Target, a bacterial SCP2 domain-containing protein: MSDFLSDQWFEAMHTKRRAFSPAPLPQGARPCRVVIDVPDAPGELPHALTLSISDEGLIVTSGDTLGADTTLRLSYIDAAALASGELDSASALREGRIKVRGDVNILVPLATWLLAALADESTASD

Starting nanobody, numbered sequentially along the chain: QVQLVESGGGSAQPGGSLRLSCAVSGSYFAIYDMGWFRQAPGKQRELVARIDDFDDSTNYADSVKGRFTISRDNGWNTVYLQSNSLKPEDSAVYYCNVNIFSFLTLEEADYWGQGTQVTVSS

Predicted starting complex, target first:
């Protein structure tokens, strides 16, 4: 699998998404936009990605599109480890590895839906 | 549980300095912001300084701008208030405040320190 946030990494994510038919958003959820901010991303990699969540599914795009409902900030190493499965989200939360801005609570009803939308064998090239 | 440990209060002469600190500990939370409020006898509690945990942007009360500096320690959840050019009107009980999101309760909450007295002689 390509390096986290590389053009090839985004292309792999988009290819997997095309085979995915989204479930409706769960009760209580609303369309929203979540930015994953990775300010120490190396080289010419983007410093962020945006998760656009709607009844039409999950769209993953490079960069910060502004107007996020919630922004999560992680180091590149931690974000890449989460994406690869080497770091689980519970450990990241327990150890304070995630900085937050905005309304984190909008993600609560979306947790299972997001995991399903991302779980299309999107593990990095382990 | 989130816990706050304050230190650094005490007495100063006019023109002197004090450094307040507040250490935040616990698990399964994210900090939104940290800061200091103060309350003099007979007055309402007022914001002194605040720092956003996400981007370190700061906000100061007009009465302390240029004299007080809020900062925090990398890798630790500790906030500092460096209070320079102290005046008698800075005398108050200073309270650390931390606003967090708890991943255990899924709620935003404010936590307050016990308060530390700062006294600047007249």
């Amino acid at each position: 699998m390509s390096d986290f946030l590389s053009d090839q990494w985004f292309e792999a994510m988009h290819t997997k998404r095309r085979a995915f038919s989204p479930a409706p958003l769960p009760q209580g959820a609303r369309p929203c936009r979540v930015v994953i901010d990775v300010p120490d991303a190396p080289g010419e990699l983007p410093h962020a990605l945006t998760l656009s969540i709607s009844d039409e599914g999950l769209i993953v795009t490079s960069g910060d599109t502004l107007g996020a409902d919630t922004t999560l900030r992680l180091s590149y190493i931690d974000a890449a480890a989460l994406a690869s499965g080497e770091l689980d989200s519970a450990s990241a939360l327990r150890e304070g590895r995630i900085k937050v801005r905005g309304d984190v609570n909008i993600l609560v009803p979306l947790a299972t839906w997001l995991l399903a939308a991302l779980a299309d064998e999107s593990t990095a090239s382990d | 549980q989130v816990q706050l440990v304050e230190s650094g209060g005490g007495s100063a002469q006019p023109g002197g300095s004090l450094r307040l600190s507040c250490a935040v500990s616990g698990s399964y939370f994210a900090i939104y912001d940290m800061g200091w409020f103060r309350q003099a006898p007979g007055k309402q509690r007022e914001l002194v300084a605040r720092i956003d945990d996400f981007d370190d942007s700061t906000n100061y009360a007009d009465s302390v701008k240029g004299r007080f500096t809020i900062s925090r320690d990398n890798g630790w959840n500790t906030v500092y208030l460096q209070s320079n050019s102290l005046k008698p009107e800075d005398s108050a009980v200073y309270y650390c405040n931390v606003n967090i999101f708890s991943f255990l309760t899924l709620e935003e909450a404010d936590y307050w320190g016990q308060g530390t007295q700062v006294t600047v002689s007249s």

All structures and binding effects described here came from computational prediction, not from laboratory measurement.

## Design 1

The predicted effect of p.Tyr28Arg, p.Phe54Tyr and p.Phe103Trp on binding was detrimental. In the parent, CDR1 Tyr28 lay against target Leu93 and Arg94, CDR2 Phe54 covered target strand residues Thr71, Arg73 and Lys99 to Arg101, and CDR3 Phe103 met target Leu93. The variant had no reliable pose, though placing arginine near target Arg94 may have caused repulsion. The starting nanobody remained the parent.

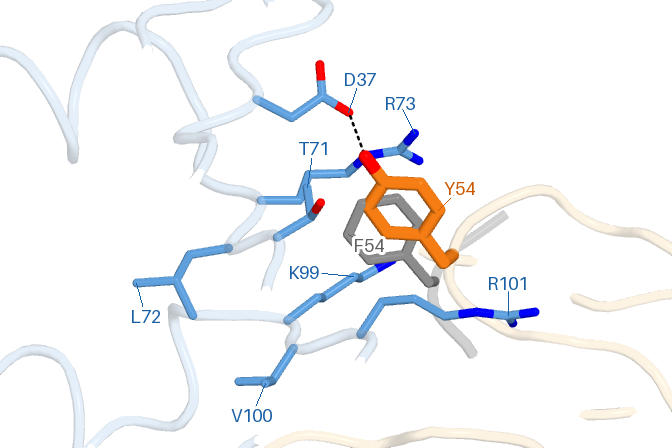
The p.Phe54Tyr site with target Thr71, Arg73 and Lys99 to Arg101; the old side chain is gray, the new one orange and the target's residues blue. Each close-up shows one of several predicted models, with close polar atoms joined by dashes; a bond that most other predictions lack is treated as absent in the text.

## Design 2

Binding was modelled for p.Tyr32Val, p.Asp52Ile and p.Leu106Ala, which together weakened it. CDR1 Tyr32 had contacted target Val100 and Val104 and hydrogen-bonded to the target's Gly102 backbone, while CDR3 Leu106 had rested on target Val108. CDR2 Asp52 had only grazed target Arg101. The new pose was uncertain, but the smaller residues at 32 and 106 plausibly gave up hydrophobic contact.

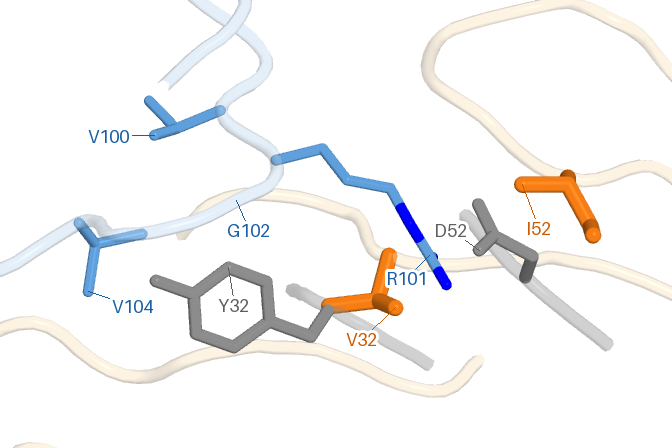
The p.Tyr32Val and p.Asp52Ile sites with target Val100, Arg101, Gly102 and Val104.

## Design 3

With p.Tyr28Ser, p.Ile31Leu and p.Asp53Asn, predicted affinity improved. Ser28 lost tyrosine's packing and its hydrogen bond to target Arg94, and Asn53 gave up a salt bridge and backbone hydrogen bond to target Lys99. Leu31, like isoleucine, only brushed target Val100. These local changes did not explain the gain, although the binder's Phe101 and Phe103 both newly reached target Val108. This design became the parent.

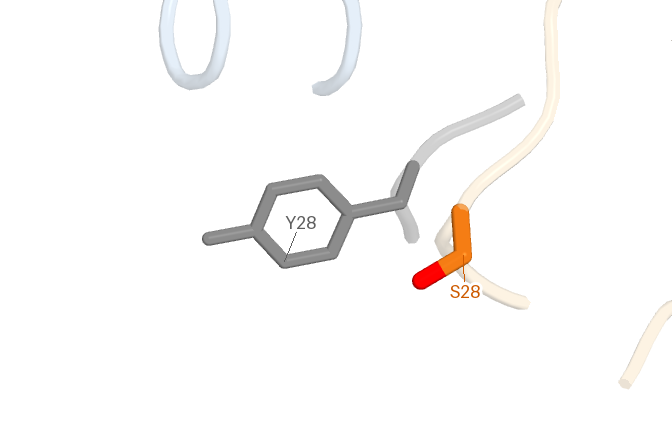
The p.Tyr28Ser site, with the old binder laid onto the new pose and no target residue near enough to draw.

## Design 4

One would expect the variant with p.Leu31Tyr, p.Tyr32Asp and p.Phe103Trp to bind much more weakly than the parent. It could not be placed with confidence. Aspartate probably suited the target valines beside position 32 poorly, and tryptophan may have crowded the patch of target Leu93, Val104 and Val108 that Phe103 had occupied.

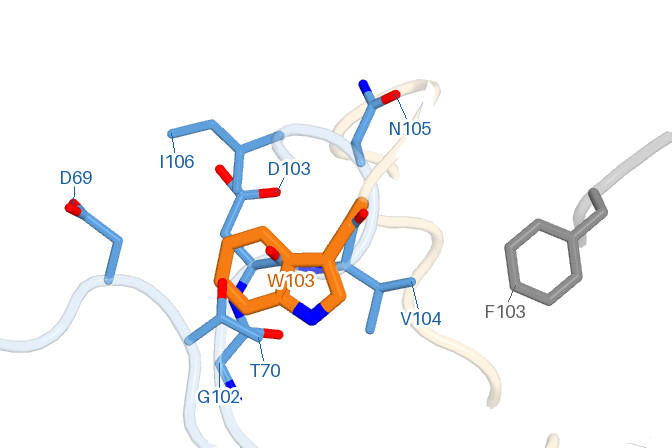
The p.Phe103Trp variant laid onto the parent's pose, with target Gly102 to Ile106.

## Design 5

For p.Asp52Glu, p.Phe54Pro and p.Leu106Ile, the computation gave far weaker binding and no dependable pose. Asp52 had made no lasting contact, and Leu106 had touched target Val108. The likeliest cost was at 54, where proline could offer neither a broad ring for the target strands nor a backbone NH, possibly disrupting the hydrogen bond to target Arg73.

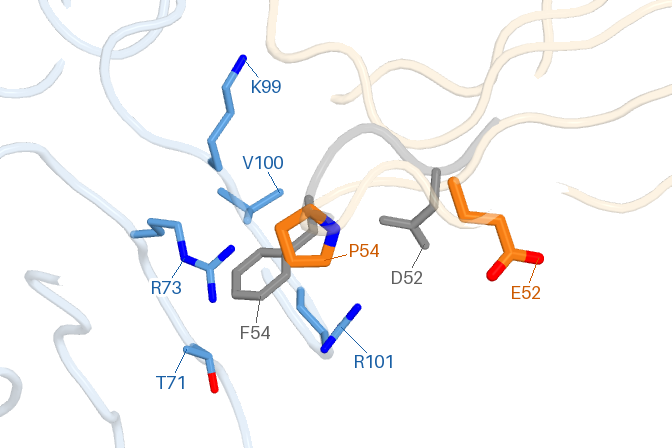
The p.Phe54Pro and p.Asp52Glu sites laid onto the parent's pose, with target Thr71, Arg73 and Lys99 to Arg101.

## Design 6

The modelled effect of p.Phe54Asp, p.Asp55Gly and p.Phe103Leu was strongly detrimental. Two interface rings were removed, along with the carboxylate through which Asp55 had paired with target Arg101. The pose was unresolved, but an acid at 54 apparently could not make up for these losses, despite the basic target residues nearby.

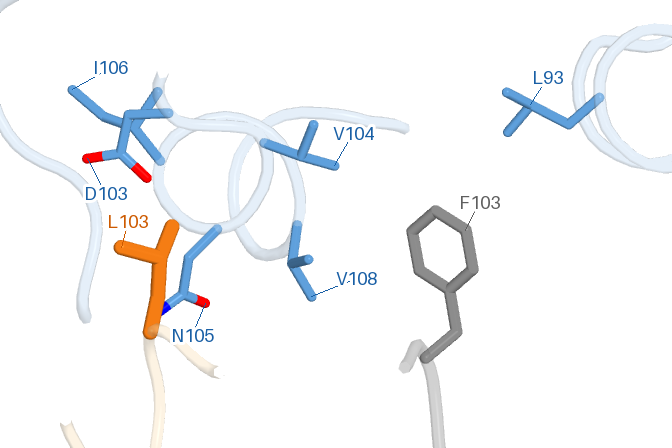
The p.Phe103Leu variant laid onto the parent's pose, with target Leu93, Val104 and Val108.

## Design 7

Binding was evaluated for p.Tyr32Pro, p.Phe54Tyr and p.Phe103Leu, which were predicted to hurt it badly. No trustworthy pose emerged. Tyr32 had packed on the target and hydrogen-bonded to the backbone of target Gly102 and Val104. Proline lacked its ring and hydroxyl and may also have distorted CDR1.

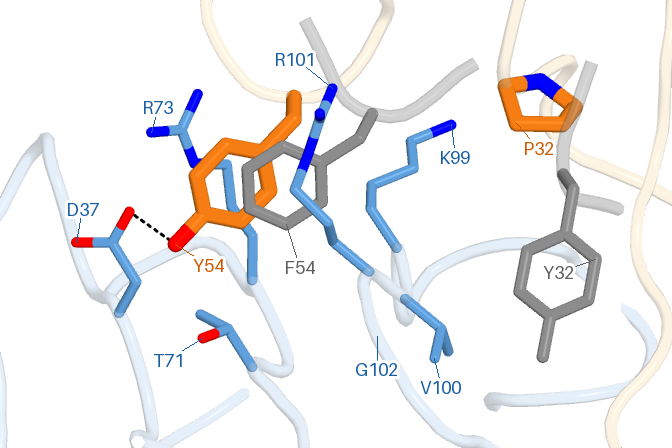
The p.Phe54Tyr and p.Tyr32Pro sites with target Thr71, Arg73 and Lys99 to Gly102.

## Design 8

With p.Leu31Val, p.Phe54Tyr and p.Phe101Tyr, predicted affinity worsened. Leu31 had contributed little contact, whereas the binder's Phe101 had lain against target Val104, Asn105 and Val108. Burying new hydroxyls at 54 and 101 without partners could have been costly, but the pose was too uncertain to tell.

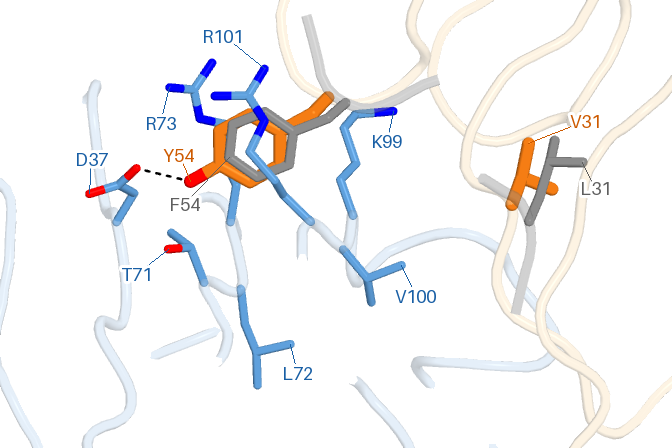
The p.Phe54Tyr and p.Leu31Val sites with target Asp37, Thr71 to Arg73 and Lys99 to Arg101.

## Design 9

The variant carrying p.Leu31Ser, p.Asn53Val and p.Phe101Met would be expected to bind far more weakly than the parent. Its placement was unreliable. Leu31 and Asn53 had been at the fringe of the interface, so suspicion fell on flexible methionine replacing the flat ring against target Val104 and Val108, though altered loop shapes were also possible.

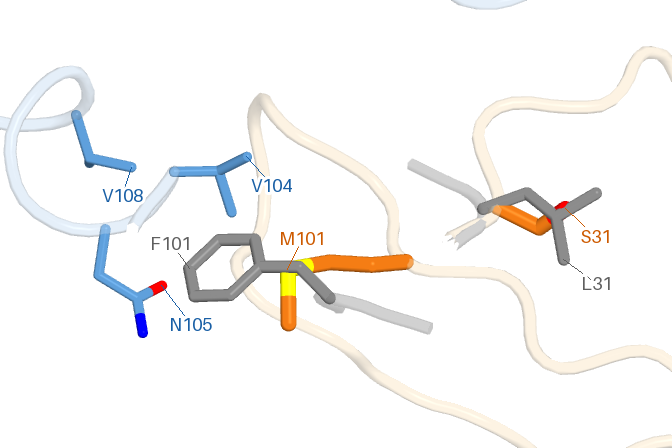
The p.Phe101Met and p.Leu31Ser sites with target Val104, Asn105 and Val108.

## Design 10

The computed result for p.Tyr32Gln, p.Phe54Tyr and p.Asp55Tyr was much weaker binding, without a credible pose. Glutamine offered less nonpolar surface for target Val100 and Val104, and Tyr55 had no charge to pair with target Arg101. Every design containing Tyr54 had fared poorly, but none tested it alone.

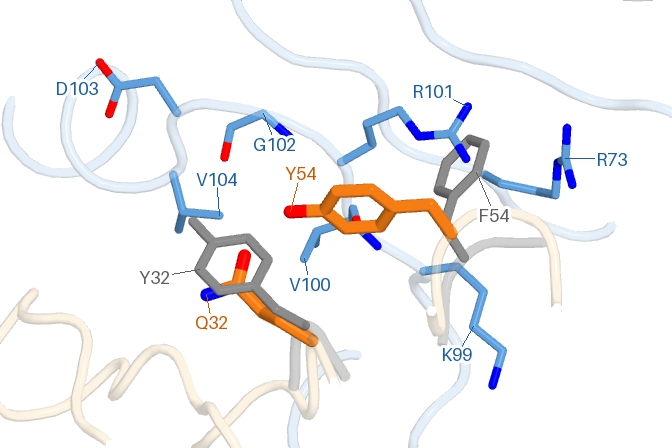
The p.Phe54Tyr and p.Tyr32Gln sites laid onto the parent's pose, with target Arg73 and Lys99 to Val104.

## Design 11

The effect of p.Phe54Glu, p.Asp55Asn and p.Phe103Leu on predicted binding was highly unfavorable. The model settled on no pose. As in design 6, an acid replaced the ring at 54 and position 55 lost its charge. This suggested that the long side chains of target Arg73, Lys99 and Arg101 served as a packing surface as well as a source of charge.

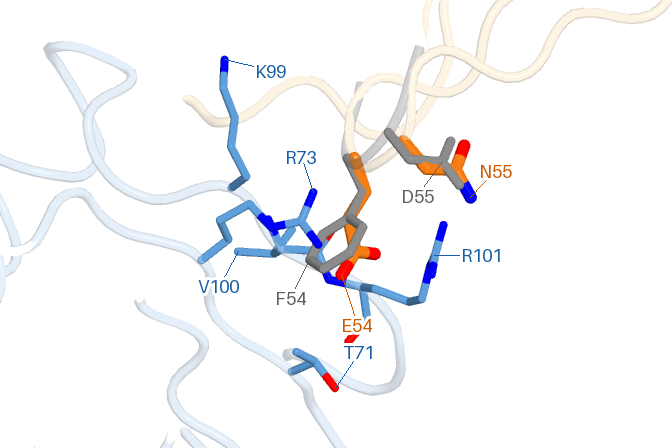
The p.Phe54Glu and p.Asp55Asn sites laid onto the parent's pose, with target Thr71, Arg73 and Lys99 to Arg101.

## Design 12

Binding was assessed for p.Tyr32Leu, p.Asn53Ser and p.Phe103Leu, which greatly reduced it in the model. Asn53 had hardly reached target Lys99, but Tyr32 and Phe103 had both packed on target Val104. Greasy side chains alone seemed insufficient, perhaps because leucine lacked the rings' shape and tyrosine's hydroxyl. No firm pose was available to check this.

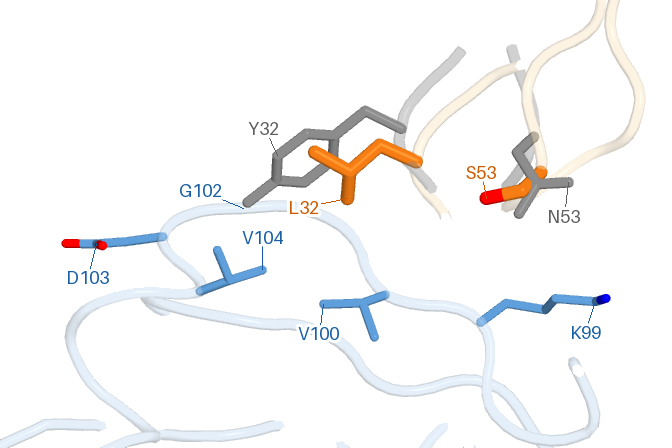
The p.Tyr32Leu and p.Asn53Ser sites with target Lys99, Val100 and Gly102 to Val104.

## Design 13

With p.Ser28Trp, p.Asn53Asp and p.Phe54Trp, predicted affinity improved greatly. Where serine had made no stable contact, Trp28 lay against Ala90, Leu93 and Arg94 of a target helix and formed a backbone-to-backbone hydrogen bond with that arginine. Asp53 regained its salt bridge and backbone hydrogen bond to target Lys99. Trp54 kept all of phenylalanine's partners with a larger ring.

The pose shifted too. The binder's Ser27 reached target Arg94, and Leu31 and Tyr32 gained backbone hydrogen bonds to target Arg101, whose salt bridge passed from Asp55 to Asp52. Tyr32 lost its packing on target Val104 and its bond to target Gly102. Broader aromatic packing and restored charge pairing probably contributed, but no mutation could be credited alone. This design became the parent.

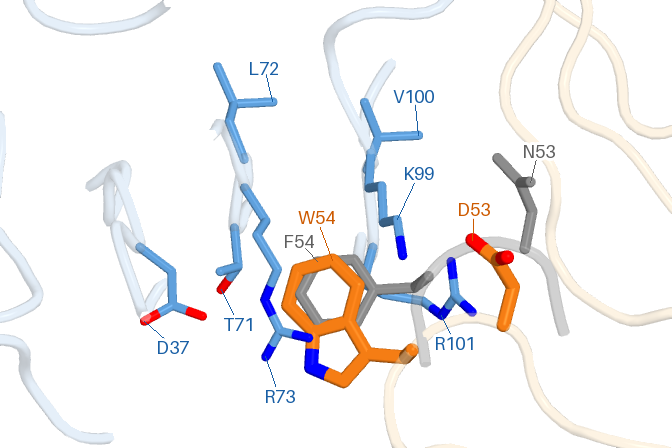
The p.Phe54Trp and p.Asn53Asp sites with target Thr71, Arg73 and Lys99 to Arg101.

## Design 14

One would expect the variant with p.Ala30Ile, p.Asp52Ile and p.Leu106Asn to bind much less tightly than the parent. Ile30 packed on target Leu93 and Val100, more than alanine had managed, and the binder's Tyr32, Phe101 and Phe103 gained contacts with target valines. However, Ile52 lost the salt bridge to target Arg101, and Asn106 still met target Val108 but lost the backbone hydrogen bond to target Asn105. Trp28 also let go of target Arg94, and Leu31 of target Arg101. The added hydrophobic contact apparently did not repay these losses.

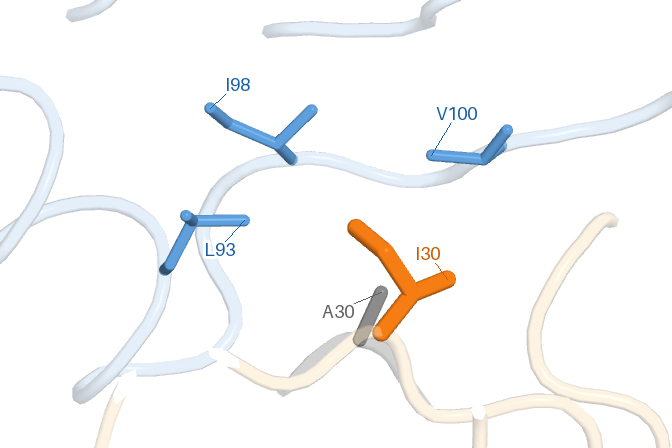
The p.Ala30Ile site, with the old binder laid onto the new pose, beside target Leu93, Ile98 and Val100.

## Design 15

For p.Ser27Arg, p.Asp52Gln and p.Phe103Val, far weaker binding was computed, and the pose was indeterminate. Arginine at 27 may have repelled target Arg94, which serine had touched. Neutral glutamine could not keep the salt bridge to target Arg101, and valine was probably too short to span target Leu93 and Val100 as Phe103 had.

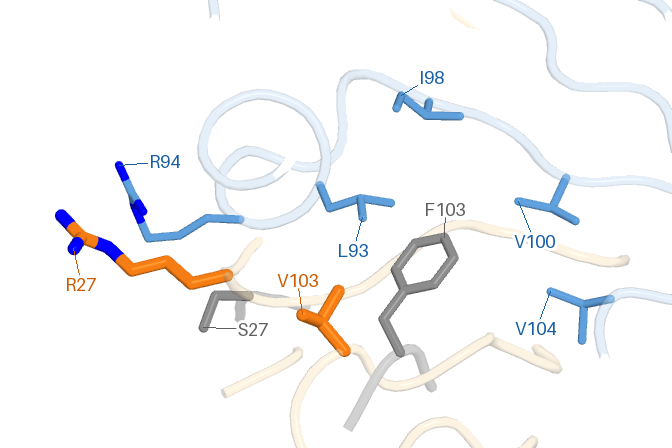
The p.Phe103Val and p.Ser27Arg sites with target Leu93, Arg94 and Val100.

## What the predictions favored

Design 13 was the best overall, with far better predicted binding than the start and a moderately confident interface. It carried p.Tyr28Trp, p.Ile31Leu and p.Phe54Trp, with Asp53 restored.

Its sequence: QVQLVESGGGSAQPGGSLRLSCAVSGSWFALYDMGWFRQAPGKQRELVARIDDWDDSTNYADSVKGRFTISRDNGWNTVYLQSNSLKPEDSAVYYCNVNIFSFLTLEEADYWGQGTQVTVSS

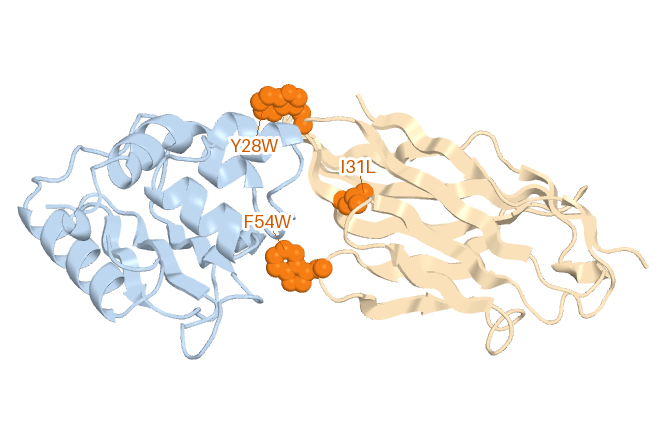
The whole final complex, with the target pale blue, the binder pale orange and side chains that differ from the start as orange spheres.

Because mutations always came in threes, preferences at single positions remained inferences. The predictions favored tryptophan at binder position 28, against the target helix at Ala90 to Arg94, and at 54, across the strands bearing Thr71, Arg73 and Lys99 to Arg101. Aspartates at 52 and 53 complemented target Arg101 and Lys99. Tyr32, Phe101, Phe103 and Leu106 covered the target's hydrophobic Leu93, Val100, Val104 and Val108.

The predictions disfavored designs that replaced Tyr32 or Phe103, put proline, an acid or tyrosine at 54, removed the charge at 52, or brought arginine near target Arg94. Overall, they favored aromatic rings on the target's nonpolar surfaces, with acids alongside to meet its positive charges.